Client: My target is a four-helix bundle protein from Lewinellaceae: MTANELETRLIDFAVRCTYLCRELHKLGHFDSRHVAGQLLRAGTHAGFHYPEARAAESDRDFIHKIKVLLKELRESQAELRYIQQMQYFPQERTDPLLDEAGQLVAIFMATVKKVESKQLPAKRIKRTPPR

The starting design is a 63-residue minibinder: MSDKEFWAKFNEAWSKFINSIRKDAKERAEKYGEDYSEAFLELYDERADKYVEDIFEIFDEAD

Where does it sit?

Consultant: Its two helices cover a helical face of the target, running from T18, Y19, R22 and H25 across L40 and R41 to F48, H49, E52 and K65. All structures and effects here are computed, not measured by experiment.

Client: Each change is made to the best binder so far, the parent. What verdict would you give D45T?

Consultant: Neutral; predicted binding is flat. Threonine gives up a salt bridge from helix 2 to target R41, while binder S37 gains a hydrogen bond to target D61. The parent stays.

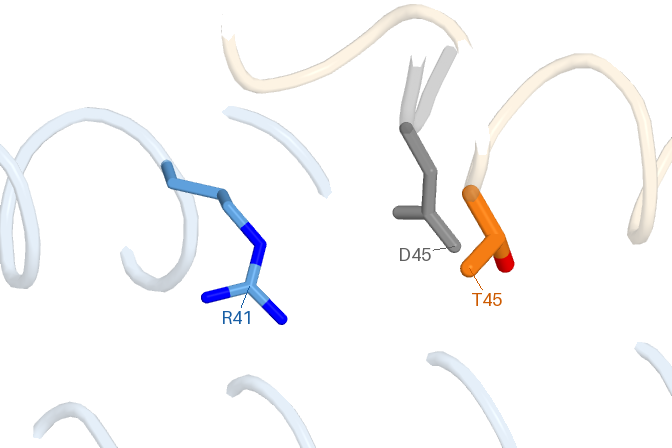
D45T beside target R41, with the old side chain gray, the new one orange and target residues blue. Throughout, dashed lines are the polar contacts of just the one model drawn; the text follows the consensus of the predictions, so the two can differ.

Client: Characterise the effect of A62L.

Consultant: Neutral: modelled binding is unaltered. Near the end of helix 2, leucine rests against target R22, which alanine only grazes, but binder D63 leaves target K26. A62 stays.

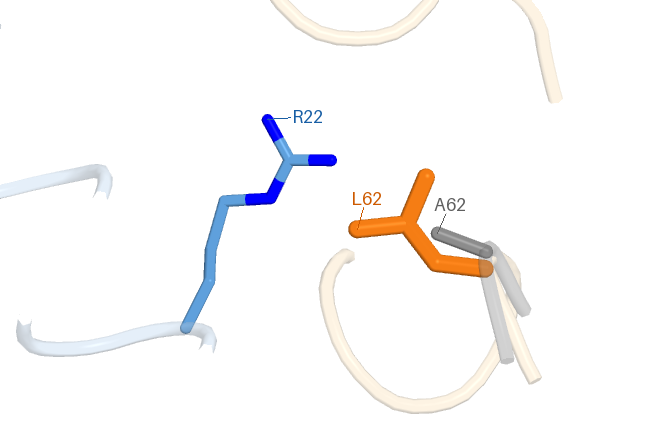
A62L beside target R22.

Client: Predict the consequence of A48Y for target engagement.

Consultant: Probably no change, so alanine stays. Tyrosine adds a hydrogen bond to the backbone of target R41, but binder Y44, a turn away, loses its own, which suggests an even trade.

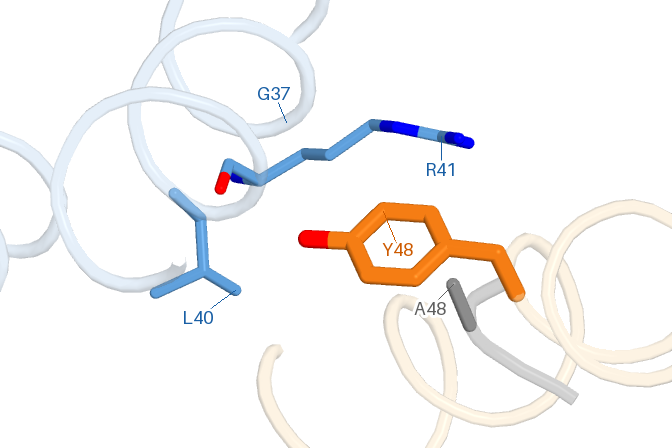
A48Y with target G37, L40 and R41.

Client: Is the D3E/D35N design an improvement or a regression?

Consultant: A predicted improvement, and the new parent. On helix 1, D3 hardly reaches target R22; the longer glutamate forms a salt bridge with it and hydrogen-bonds to target Y19. In the loop, N35 removes a negative charge near target D61. Either change could be responsible.

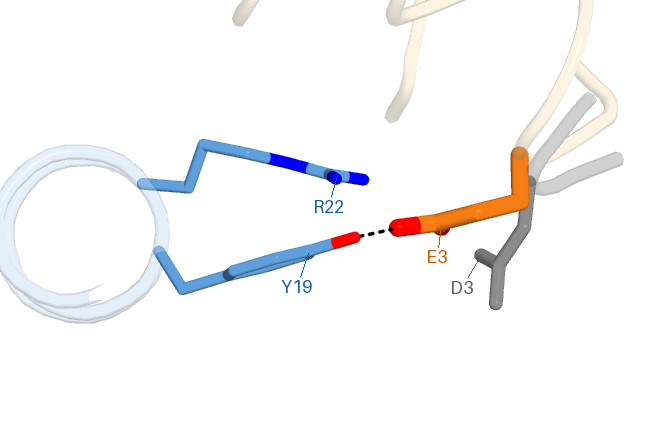
D3E with target Y19 and R22.

Client: Can W7Y/F59M out-bind the parent?

Consultant: No, it is predicted to fall short and is dropped. In the parent, W7 covers target V15, T18 and Y19, hydrogen-bonding to the last, while F59 meets target T18, C21, R22 and H25. The new design cannot be placed reliably, so the cause is unresolved.

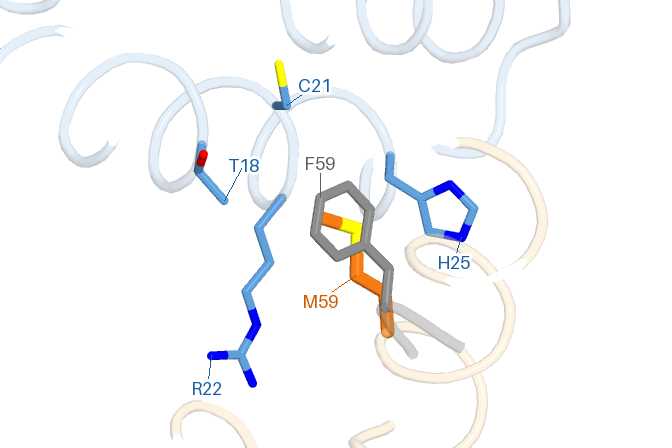
F59M with target T18, C21, R22 and H25.

Client: Your verdict on Y36F/F59Y?

Consultant: Unfavourable; predicted binding goes down, and the parent stays. Binder position 36 loses the hydroxyl suited to its hydrogen bond with target E52, while position 59 gains a hydroxyl. The resulting complex is too uncertain to blame either.

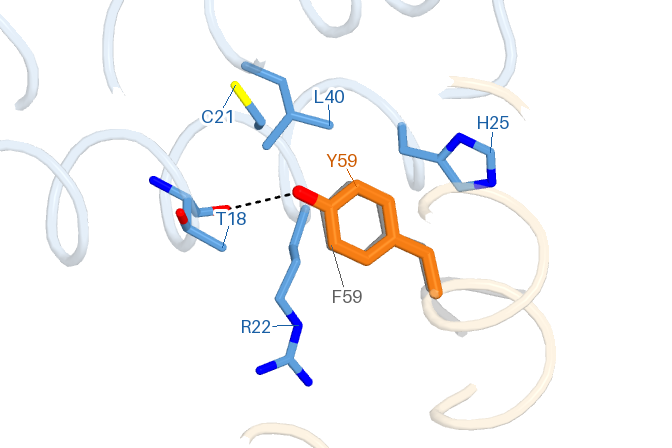
F59Y with target T18, C21, R22, H25 and L40.

Client: How would you characterise F10L?

Consultant: Favourable: modelled binding improves, and L10 is kept. Both side chains touch target T18, but binder F17 and I18 now reach target F48, and binder D63 pairs with target R22. The smaller leucine may let helix 1 settle better.

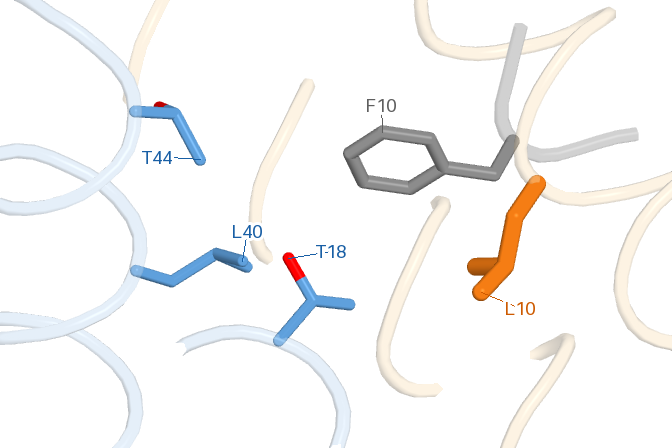
F10L with target T18, L40 and T44.

Client: What do you predict for Y36N/F56W?

Consultant: Probably far weaker engagement, so neither is kept. Asparagine may be too short to bond with target E52 as Y36 does, and tryptophan too large for F56's place against target H25, A36 and G37. Without a trustworthy structure, both ideas are conjecture.

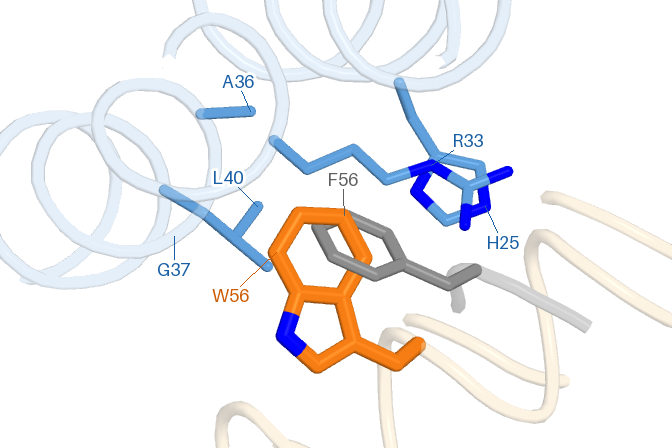
F56W with target H25, R33, A36, G37 and L40.

Client: Is W14V an improvement or a regression?

Consultant: A large predicted regression, so W14 stays. From helix 1, its broad ring spans target A14, T44 and F48. Valine keeps only F48, and binder F17 loses hold of that residue too. The patch appears to need a large nonpolar surface.

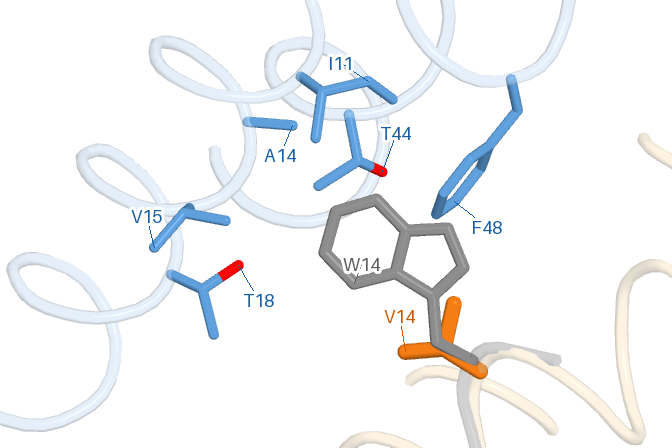
W14V with target residues including A14, T44 and F48.

Client: Can F59W out-bind the parent?

Consultant: No, it falls far short in the prediction and is dropped. Tryptophan keeps target C21, R22 and H25 but loses T18, while binder W7 and L10 also shed contacts. Extra bulk on helix 2 may dislodge helix 1.

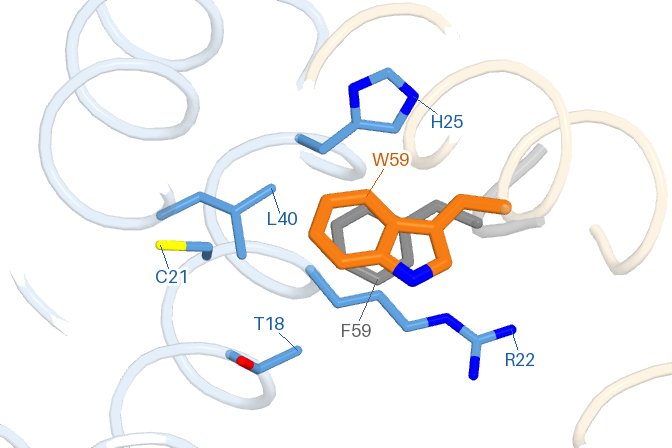
F59W with target T18, C21, R22, H25 and L40.

Client: What verdict does Y44F get?

Consultant: Neutral; computed binding is flat. The hydrogen bond to the backbone of target R41 goes, but the ring still lies against target H45 and F48, so the hydroxyl seems dispensable. The parent keeps Y44.

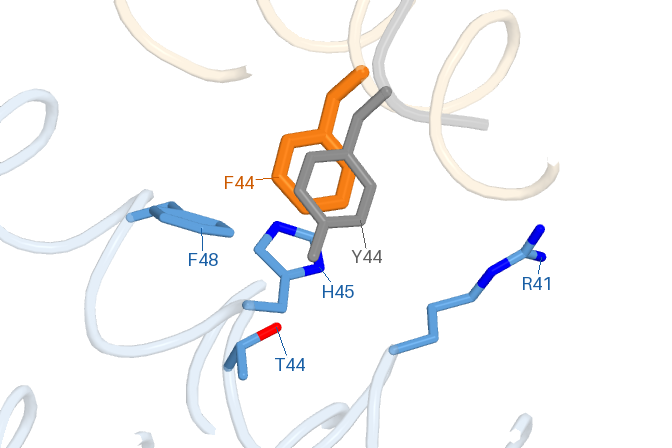
Y44F with target R41, T44, H45 and F48.

Client: Characterise the effect of L41E.

Consultant: Favourable: predicted binding improves greatly, making this the parent. On helix 2, leucine's contacts with target H49 and V68 give way to a hydrogen bond to H49, which may prefer a polar partner. Binder W14, Y44 and F56 also pick up target G47, H49 and L40, respectively.

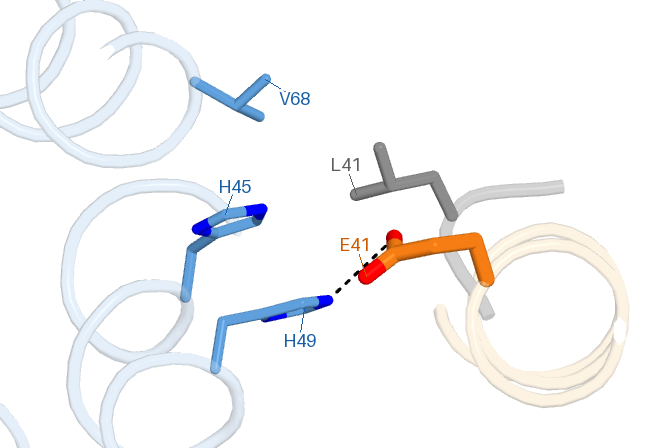
L41E with target H45, H49 and V68.

Client: Predict the consequence of L10R.

Consultant: Probably much weaker engagement, so L10 stays. Leucine nestles against target T18 and Y19, whereas arginine merely brushes target T44, and binder W14 loses target A14 and G47. A long, charged side chain seems to upset this largely nonpolar packing.

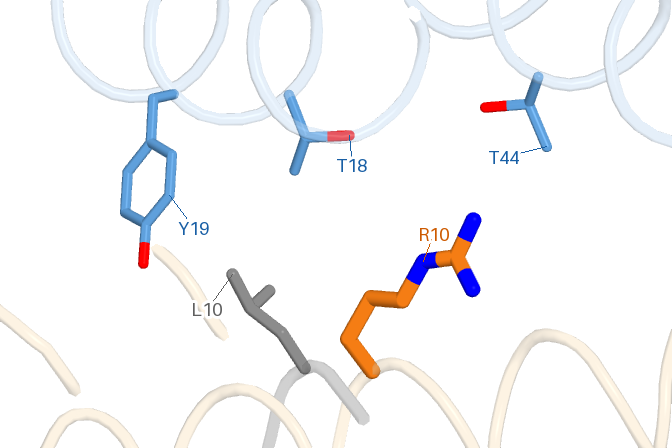
L10R with target T18, Y19 and T44.

Client: Is F59G an improvement or a regression?

Consultant: Neither; it is predicted to perform on par, and F59 stays. Glycine surrenders nearly all the ring's contacts. Binder F56 now reaches target C21 and binder D45 forms a salt bridge with target R41, which may compensate, though the contacts do not fully explain the tie.

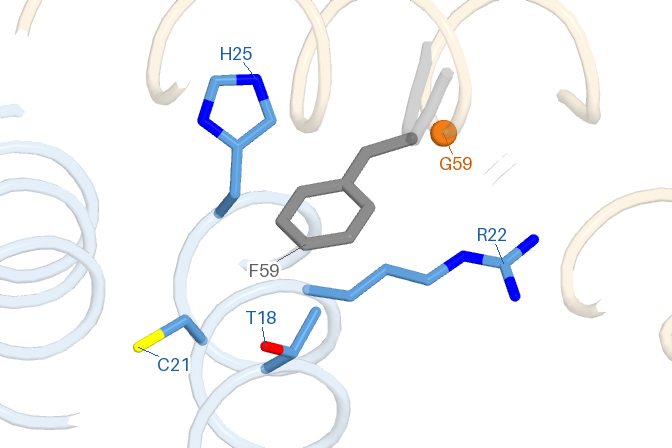
F59G with target T18, C21, R22 and H25.

Client: Can F56H out-bind the parent?

Consultant: No, it is expected to fall far short, so F56 stays. Histidine hydrogen-bonds to target H25 but abandons target A36, G37 and L40. One polar bond apparently cannot replace that hydrophobic cover from helix 2.

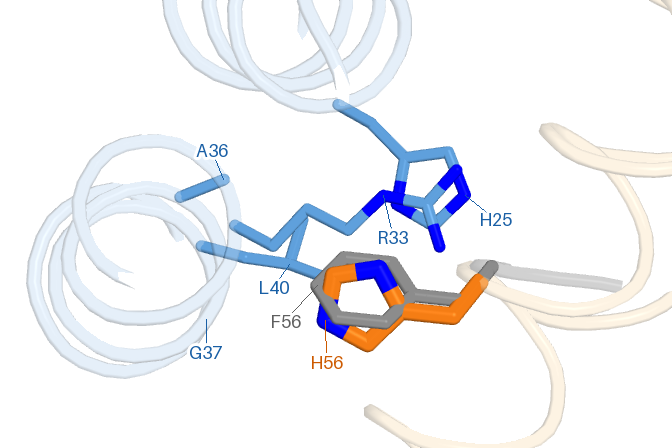
F56H with target H25, R33, A36, G37 and L40.

Client: What is your verdict on E12K/S37P?

Consultant: Unfavourable; predicted binding goes down sharply, and both are dropped. Binder position 12 has no lasting target contact either way. Proline still touches target K65 but loses serine's hydrogen bond to it, and may distort the start of helix 2. The charge reversal could also contribute.

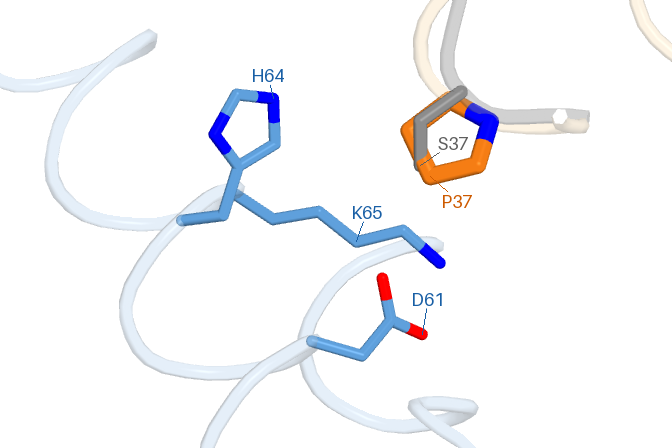
S37P with target D61, H64 and K65, the old binder laid onto the new pose.

Client: And how would you characterise F6V?

Consultant: Favourable: modelled binding improves, and V6 is kept. On helix 1, phenylalanine leans on target Y19 and R22, valine only on R22, and binder F56 loses target L40. The contacts do not explain the gain.

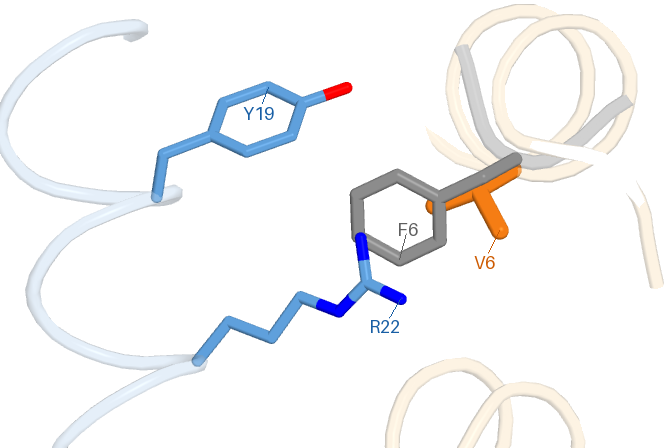
F6V with target Y19 and R22.

Client: Which design is best overall?

Consultant: D3E/F6V/F10L/D35N/L41E, which has a confidently modelled interface and is predicted to bind far better than the start: MSEKEVWAKLNEAWSKFINSIRKDAKERAEKYGENYSEAFEELYDERADKYVEDIFEIFDEAD

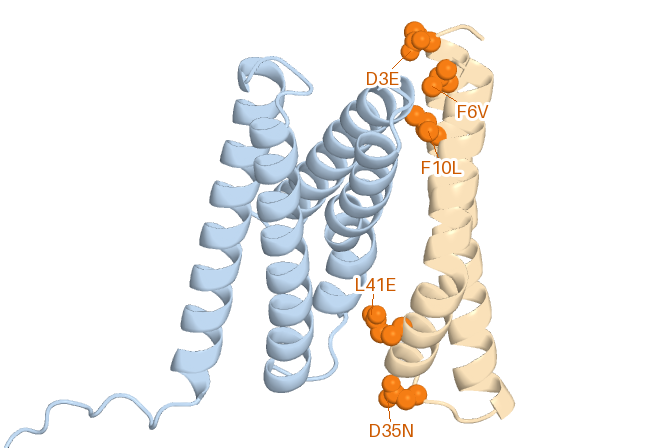
The final complex, target pale blue and binder pale orange, with side chains that differ from the start as orange spheres.

Client: So what does this target want from a binder?

Consultant: The predictions favour large hydrophobic rings at binder positions 14 and 56: tryptophan over target A14, T44 and F48, and phenylalanine over target H25, A36 and G37. They prefer modest aliphatic side chains at binder positions 6 and 10, and glutamate at 41, facing target H49. Binder E3, reaching target R22, and an uncharged N35 are favoured as a pair.

Binder Y44's hydroxyl, D45's charge and even F59's ring each appear dispensable, and larger residues at 48 or 62 bring no predicted gain. The changes to avoid are shrinking W14, making F56 polar, putting arginine at 10 and enlarging F59 to tryptophan.